The starting design is an antibody Fv bound, in the model, to a toxin-antitoxin system protein from Neisseria.

Target sequence: MDSEAQRRHNRRIASIRTGKAWLMNDSKWQKIFDVVFAETGQQFAKAKMLGDERMYDMRLEIYSEDLRGYSDDWIAGPLKLSEIEYIETVLPPDVCAARLTQAIRERGQYEFEIKDQTLTIYGYL

Starting design: VH: QVQLQQSGGGSVKPGGSLKLSCSASGFNIKYSTMSWVRQTPEKRLEWVASMKLGGRTLYPDTVKGRFTISRDTVKNIVYLQMSSLRSEDTAMYYCVRTYRGDKYWGQGTTVTVSS VL: DVLLTQTPLSLPVSLGEQASISCRSSQSVVSYNGDTYLEWYLQKPGQSPKLLIYKVSNLASGVPDRFSGSGSGTDFTLKISRVEAEDLGIYYCFQGTPNSYTFGGGTKLEIK

Structure prediction before any mutation:
């Protein structure tokens, strides 16, 4: 049985979701992490979580199917992918934004932007 | 509510072994970083083991090879197996959950290593 | 591994006075993205440590604004603008990397 704290959290997340478009499932996160690593070598990002004012370091990788739906971070513990509002990552200076844009679009429908060598990928809008 | 209930402490002689347990409720230990942190009689805090997502384990050099963190994800229990114990391992041992930057501490379990 | 050195080890104060605690790291604790993962904890008698400040200067939820953190590189400071009785206990600085965690040696804040 879920704890009262977990149930309260789940209700809060559900409330936030009613005001937003939910853009990403776990499979889409996995695919775009793979694209970003393949094109840039970048393994790290900052994540903004729904209903949380803090930004968390995260790794751009997902563990096996038994652990699906979570990503590790720097020191803060695992982050649930379905609760990521957006991630930001700084691109290496030699990464061409136009090429990265094309690579992402070839892998699926994603909401993202690249500004000032920073890639932002939206889980919710 | 998140709870960490610890057990398994006690007194042993140098060279002895103990296994500490940390029973978790209100969350699944598989999806949290679980750690052991000890507080010496001098009130120093020392990290001694972590288990991260995917079962990866980490230890400081002071206990590497002597301490082993493990878990039972069915029973939702984290363990610390301590071997080759020394007097400097005497401490209060805390089980700690890290989730989204927040740390949740168990009540502590005393380990005393003395002749 | 990073070593954290706290000074002073004991800090006697009168209620209402300012307190200042220093934490120095043996090497930079700045992450790949420019964040510094340095935290401050307070352990009151009979309790587990509680988070006060994360990422150098951000107050944890419910922490009064008389607490502040600052610093960069290897030198970090916790300040309490006006010490109250509930602020007494042992303060620890802390840093984490993906591979290790380190606590400072602790600073006991006590009444003069």
């Amino acid at each position: 049985m879920d704890s009262e704290a977990q149930r309260r959290h789940n209700r809060r997340i559900a409330s936030i979701r009613t005001g937003k478009a939910w853009l990403m499932n776990d499979s889409k996160w996995q695919k775009i992490f793979d694209v970003v690593f393949a094109e840039t070598g970048q393994q790290f990002a900052k994540a903004k979580m729904l209903g949380d004012e803090r930004m968390y370091d995260m790794r751009l990788e997902i563990y096996s199917e038994d652990l699906r739906g979570y990503s590790d971070d720097w020191i803060a513990g695992p982050l649930k992918l379905s609760e990521i509002e957006y991630i930001e990552t700084v691109l290496p200076p030699d990464v061409c934004a136009a090429r990265l844009t094309q690579a992402i679009r070839e892998r699926g429908q994603y909401e993202f932007e690249i500004k000032d060598q920073t890639l932002t990928i939206y889980g919710y809008l | 509510q998140v709870q960490l209930q610890q057990s398994g402490g006690g007194s042993v002689k140098p060279g002895g072994s103990l296994k500490l347990s940390c029973s978790a409720s209100g969350f699944n230990i598989k999806y949290s970083t679980m750690s052991w942190v000890r507080q010496t009689p001098e009130k120093r805090l020392e990290w001694v083991a972590s288990m991260k997502l995917g079962g990866r384990t980490l230890y400081p050099d002071t206990v590497k090879g002597r301490f082993t963190i493990s878990r039972d994800t069915v029973k939702n229990i984290v363990y610390l197996q301590m071997s080759s114990l020394r007097s400097e391992d005497t401490a209060m041992y805390y089980c700690v959950r890290t989730y989204r930057g927040d740390k949740y501490w168990g009540q502590g379990t005393t380990v005393t290593v003395s002749s | 591994d990073v070593l954290l050195t706290q000074t002073p080890l004991s800090l006697p104060v009168s209620l209402g006075e300012q307190a200042s605690i220093s934490c120095r790291s043996s090497q930079s604790v700045v992450s790949y993205n420019g964040d510094t993962y340095l935290e401050w904890y307070l352990q009151k008698p009979g309790q587990s440590p509680k988070l006060l400040i994360y990422k150098v200067s951000n107050l944890a939820s419910g922490v009064p604004d008389r607490f502040s953190g600052s610093g960069s590189g290897t030198d970090f400071t916790l300040k309490i603008s006006r010490v109250e009785a509930e602020d007494l206990g042992i303060y620890y600085c802390f840093q984490g990397t993906p591979n290790s965690y380190t606590f400072g040696g602790g600073t006991k804040l006590e009444i003069k």

Numbering is sequential along each chain, not by an antibody scheme. The heavy-chain CDR-H3 loop lies against target Tyr56 and Ala76, CDR-H2 covers the patch around target Tyr70, and the light-chain loops gather around target Trp74 and Ile75. Nothing has been assayed: structures and effects on binding are all model predictions.

The first mutant takes heavy-chain Arg56 to Ile and Gly101 to Asp. The arginine sits near the like charge of target Arg59, and the glycine hydrogen-bonds backbone to backbone with target Ala76. The binder is predicted to be far looser than the starting design, our initial running best. No reliable pose emerges, so contacts cannot explain why.

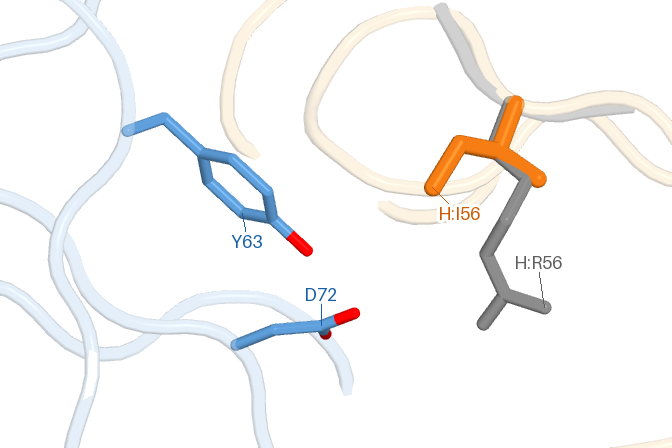
Heavy-chain Arg56 to Ile, overlaid on the earlier pose near target Tyr63 and Asp72, with the old side chain gray, the new orange and target residues blue. Here and below, any dashes link polar atoms that lie close in one sampled model; the text goes by what most predictions agree on, which may be fewer bonds.

Next come heavy-chain Tyr99 to Phe and light-chain Gly96 to Ala. The tyrosine grazes target Ala76 and Pro78, the glycine target Trp74 and Ile75. If both are introduced, binding is expected to weaken. Again the placement is too uncertain to interpret.

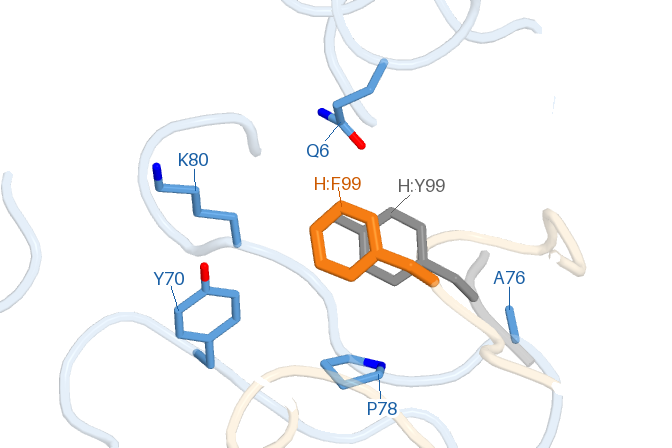
Heavy-chain Tyr99 to Phe, near target Gln6, Ala76 and Pro78.

Now take heavy-chain Tyr99 to Trp and Arg100 to Tyr. The arginine rests on target Met49 and Tyr56 and forms a salt bridge with Glu83. Per the model, this pair probably boosts affinity greatly, and it becomes the running best. Trp99 reaches the target helix at Ala5, Gln6 and His9. Tyr100 keeps the arginine's packing and backbone bonds, adds packing on target His9 and Leu79, and hydrogen-bonds to Glu83 and the Lys80 backbone. Broad rings that also offer polar groups plausibly suit this mixed surface, though neither substitution is tested alone.

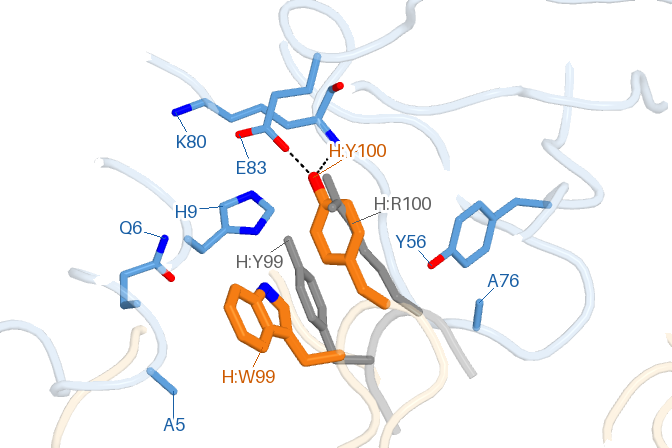
Heavy-chain Arg100 to Tyr and Tyr99 to Trp, with target Ala5, Gln6, His9, Lys80 and Glu83.

Consider heavy-chain Tyr31 to Leu, at a residue lying on target Leu67 and Tyr70, together with heavy-chain Tyr100 to Asn. In the prediction, this mutant seems to bind less strongly than the running best. Leu31 keeps only target Tyr70, and Asn100 only the backbone bond to target Ala76. Both side chains are probably too short to cover the same surface.

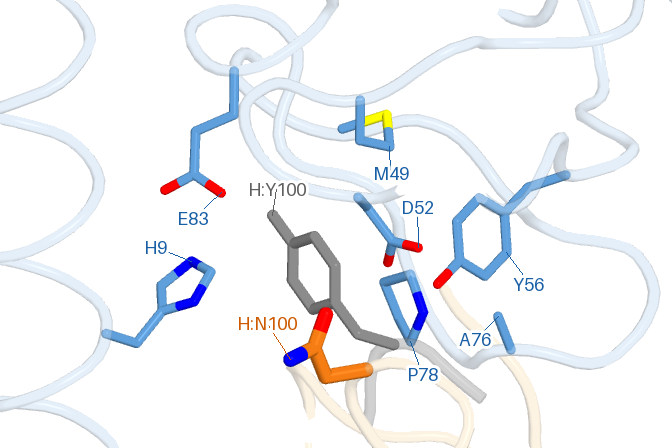
Heavy-chain Tyr100 to Asn, among target His9, Met49, Tyr56 and Glu83.

Heavy-chain Asp102 to Tyr is paired with light-chain Tyr101 to His. The aspartate forms a salt bridge with target Arg54, while the tyrosine leans on target Ile75. The modelled binder is likely looser than the running best. Tyr102 only brushes the arginine and His101 finds no stable partner, so lost charge pairing or lost packing could be responsible.

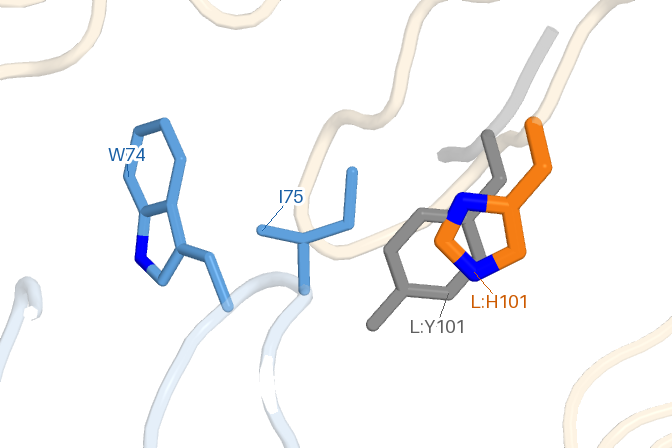
Light-chain Tyr101 to His, beside target Trp74 and Ile75.

Heavy-chain Thr33 to Tyr and light-chain Glu39 to Phe alter residues that skim the target, at Gly77 and Pro78 and at Ile75 respectively. With both introduced, predicted binding weakens sharply. Tyr33 hydrogen-bonds to target Asp72 and spreads over its neighbours, and Phe39 settles on target Ile75. However, the salt bridge between heavy-chain Arg56 and target Asp72 disappears, as do contacts with target Ser3 and Ser71. The added bulk may displace the surrounding loops.

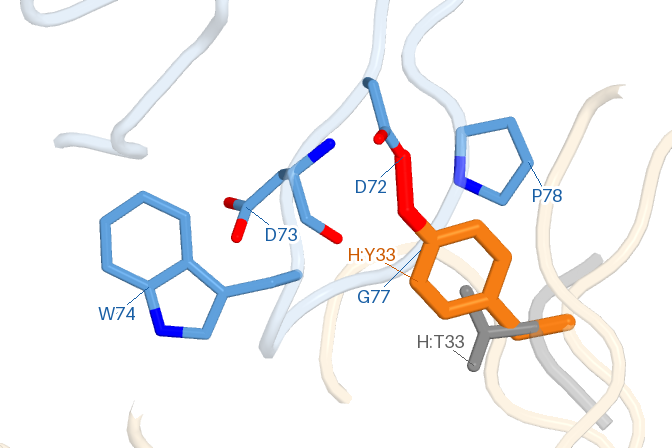
Heavy-chain Thr33 to Tyr, with target Asp72, Trp74 and Pro78.

Turn to heavy-chain Lys30 to Thr and Lys52 to Ala. Lys30 pairs with target Asp66 and touches Leu67, and Lys52 hydrogen-bonds to the target Asp73 backbone. Per the model, affinity probably falls steeply. The replacements make only glancing contact, and both positive charges are gone from an acidic stretch, although either substitution might dominate.

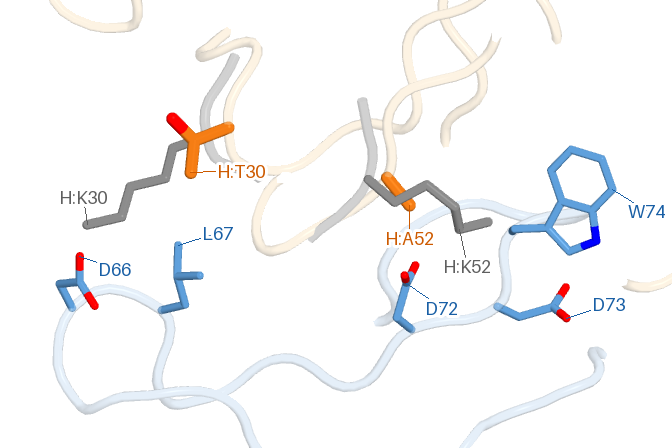
Heavy-chain Lys52 to Ala and Lys30 to Thr, near target Asp66, Leu67, Asp72 and Asp73.

Heavy-chain Ser32 to Phe and Tyr104 to Arg change residues that just reach target Pro78 and Ala5, respectively. The mutant appears, by prediction, to bind far less strongly than the running best. Neither new side chain gains a hold, and the salt bridge from heavy-chain Asp102 to target Arg54 is lost. The contacts hardly explain so large a drop.

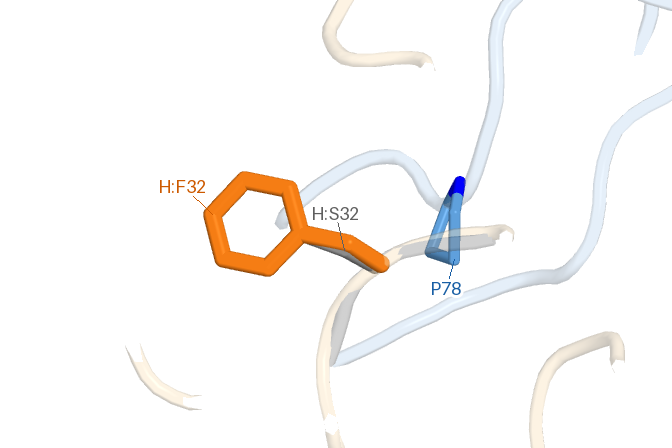
Heavy-chain Ser32 to Phe, beside target Pro78.

Heavy-chain Lys30 to Ile revisits the partner of target Asp66, alongside light-chain Thr36 to Asp, which has no lasting target contact. This binder is predicted to be tighter and becomes the running best. Ile30 merely grazes target Leu67 and Asp36 stays out of contact, leaving the gain unexplained. The Lys30 salt bridge appears dispensable, which casts suspicion on heavy-chain Ala52 in the earlier mutant.

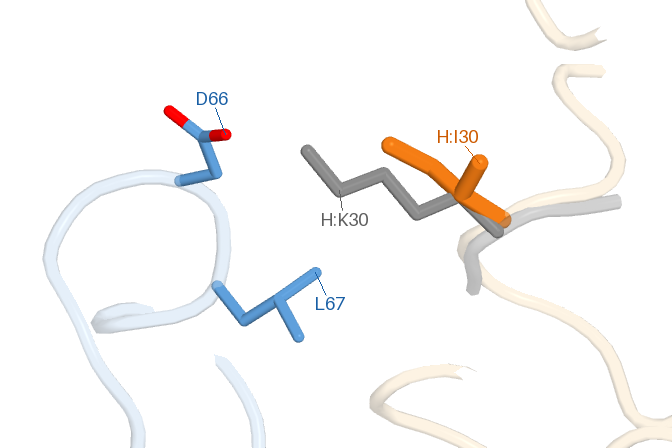
Heavy-chain Lys30 to Ile, with target Asp66 and Leu67.

Light-chain Phe94 to Val and Tyr101 to Pro both involve target Ile75, which the phenylalanine brushes and the tyrosine presses against. If they are introduced, binding is expected to weaken greatly. The model cannot settle on a pose. One guess is that removing the rings and inserting proline reshapes CDR-L3.

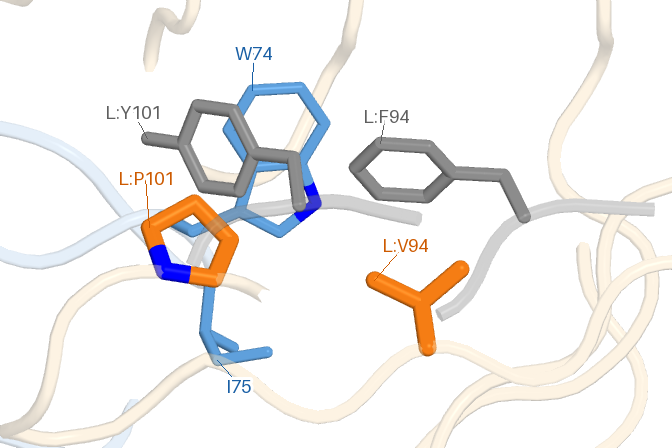
Light-chain Tyr101 to Pro and Phe94 to Val, near target Trp74 and Ile75.

Heavy-chain Gly26 to Gln and Gly101 to Val replace glycines that bond to the target backbone at Ser3 and Ala76, respectively. The model suggests much lower affinity. Gln26 rests on target Ser3 and Val101 on target Arg54 and Tyr56, but those backbone bonds vanish, and heavy-chain Trp99 loses target Ala5 and His9. Like the Asp101 mutant, this hints that position 101 has little room for a side chain.

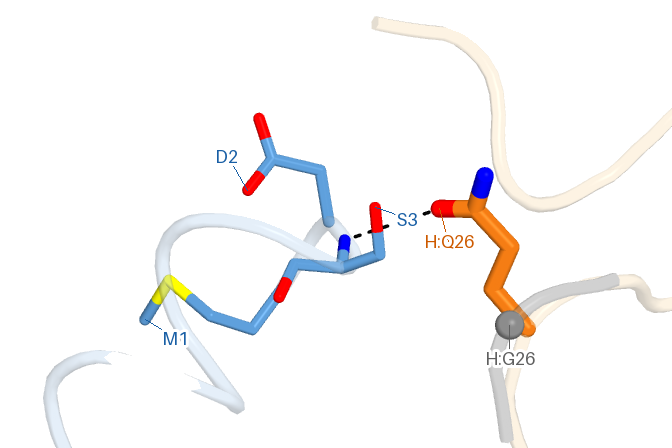
Heavy-chain Gly26 to Gln, with target Met1, Asp2 and Ser3.

Take heavy-chain Lys52 to Arg and light-chain Asn33 to Gln. The lysine now forms a salt bridge with target Asp72, and the asparagine lies against target Lys46 and hydrogen-bonds to Asp57. The modelled mutant seems to bind more strongly and takes over as the running best. Arg52 keeps the salt bridge while packing on target Trp74. Gln33 switches to hydrogen bonds with target Thr89 and the Val90 backbone, and neighbouring light-chain Tyr32 gains bonds to target Phe44 and Lys46. Arginine's flat head and glutamine's extra reach may each contribute.

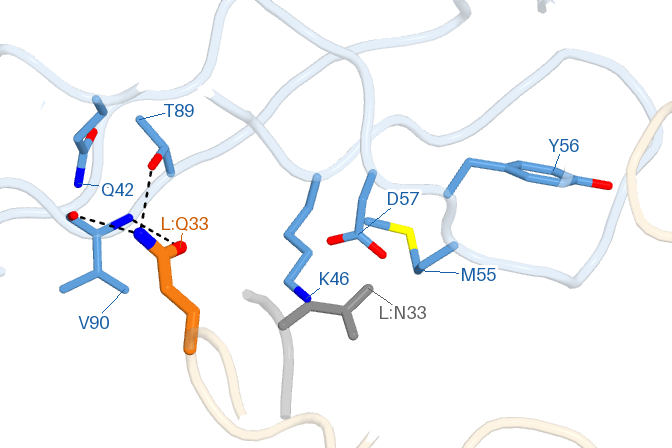
Light-chain Asn33 to Gln, with target Lys46, Asp57, Thr89 and Val90.

Heavy-chain Tyr100 to Gln comes with light-chain Thr97 to Asp. The tyrosine spans target His9, Met49, Leu79, Lys80 and Glu83, whereas the threonine only skims target Trp74. The computed binder is likely far looser than the running best. Asp97 still skims, and Gln100 retains just its backbone bonds, suggesting that polarity cannot replace the ring.

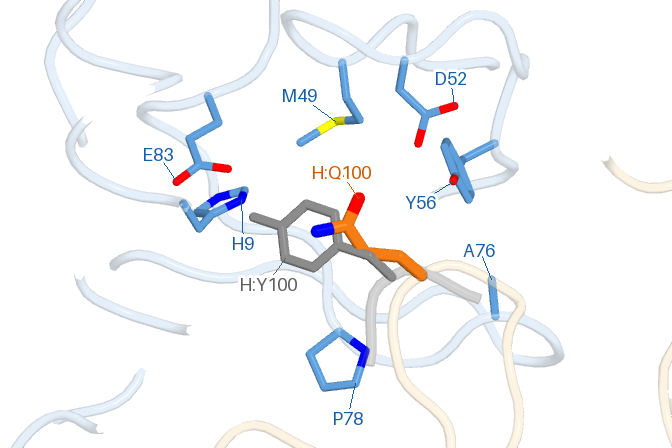
Heavy-chain Tyr100 to Gln, among target His9, Met49, Tyr56 and Glu83.

Heavy-chain Tyr100 to His is combined with light-chain Tyr32 to Phe, at a residue that packs on and hydrogen-bonds to target Phe44 and Lys46. Introducing both is predicted to weaken binding markedly. His100 holds only through its backbone, and Phe32 packs on target Phe44 and Ala45 without hydrogen bonds. A ring alone may be insufficient without tyrosine's reach and hydroxyl.

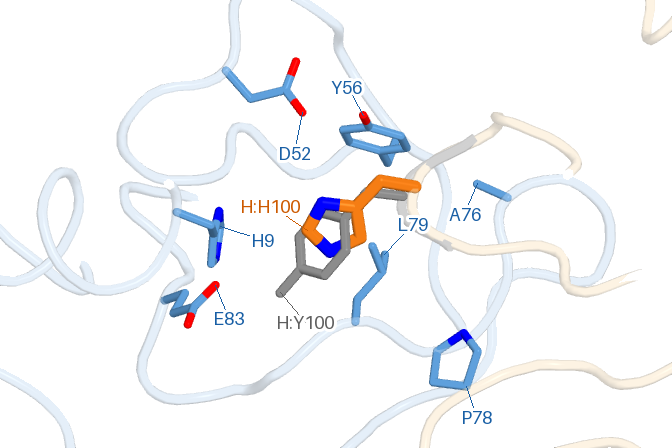
Heavy-chain Tyr100 to His, among target His9, Tyr56, Leu79 and Glu83.

Light-chain Tyr54 to Ile changes a framework residue lying on target Arg54, while light-chain Thr97 to Ser changes the residue skimming target Trp74. Per the model, affinity probably drops a long way. Both contacts persist, but CDR-L1 loses some grip on target Trp74 and Lys46. An aromatic face may suit arginine better than isoleucine does, though the contacts do not settle it.

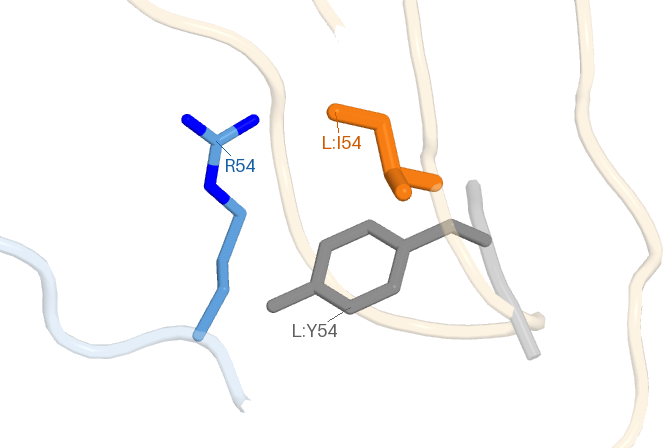
Light-chain Tyr54 to Ile, beside target Arg54.

Heavy-chain Tyr100 to Met is joined by light-chain Pro98 to Ile, where proline rests on target Trp74. The prediction is that this mutant binds far less strongly than the running best. Ile98 touches target Trp74 and Phe44. Met100 keeps target Met49 and the backbone bonds but loses His9, Leu79, Lys80 and Glu83, so hydrophobicity alone seems inadequate.

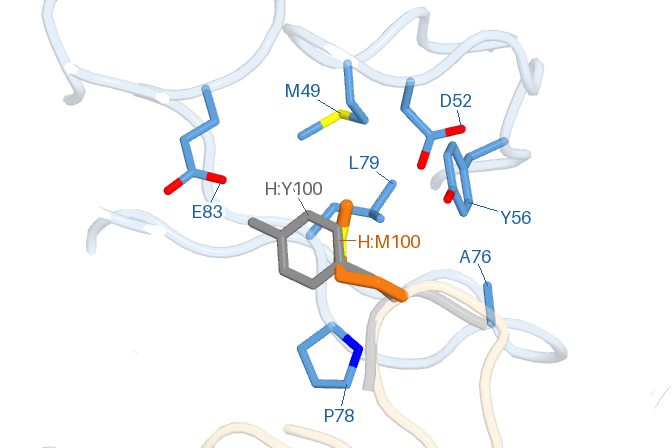
Heavy-chain Tyr100 to Met, among target Met49, Tyr56, Leu79 and Glu83.

The overall best carries heavy-chain Ile30, Arg52, Trp99 and Tyr100 with light-chain Gln33 and Asp36. It has a confidently modelled interface and is predicted to bind far better than the start.

Final design: VH: QVQLQQSGGGSVKPGGSLKLSCSASGFNIIYSTMSWVRQTPEKRLEWVASMRLGGRTLYPDTVKGRFTISRDTVKNIVYLQMSSLRSEDTAMYYCVRTWYGDKYWGQGTTVTVSS VL: DVLLTQTPLSLPVSLGEQASISCRSSQSVVSYQGDDYLEWYLQKPGQSPKLLIYKVSNLASGVPDRFSGSGSGTDFTLKISRVEAEDLGIYYCFQGTPNSYTFGGGTKLEIK

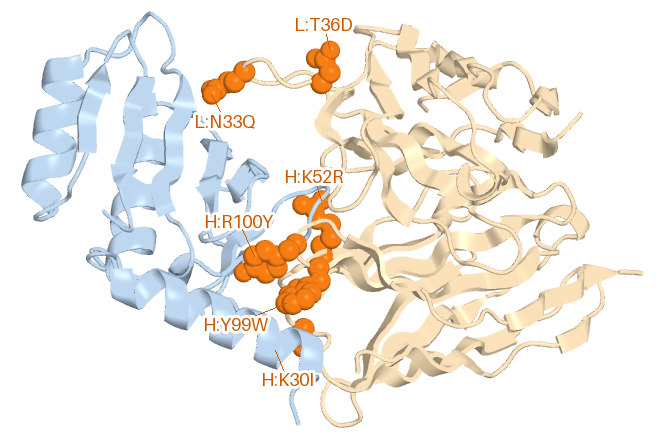
The final complex, with the target pale blue, the binder pale orange and side chains that differ from the start as orange spheres.

Since every substitution came paired, the lessons for single positions are inferences. The predictions favor large aromatics in CDR-H3: heavy-chain Trp99 against the target's Ala5 to His9 helix, and Tyr100 packing on target Met49 and Leu79 while bonding to Glu83. Mutants with Asn, Gln, His or Met at 100 all fare worse. Beside them, heavy-chain Gly101 preserves a backbone bond to target Ala76.

The predictions also favor a long positive side chain at heavy-chain 52 for target Asp72 and Trp74, glutamine at light-chain 33 for target Thr89 and Val90, and tyrosines at light-chain 32, 54 and 101 for target Phe44, Arg54 and Ile75, respectively. They argue against stripping away these rings, adding a side chain at heavy-chain 101, or forcing bulk into heavy-chain 32 and 33 or light-chain 39, even where it makes new contacts.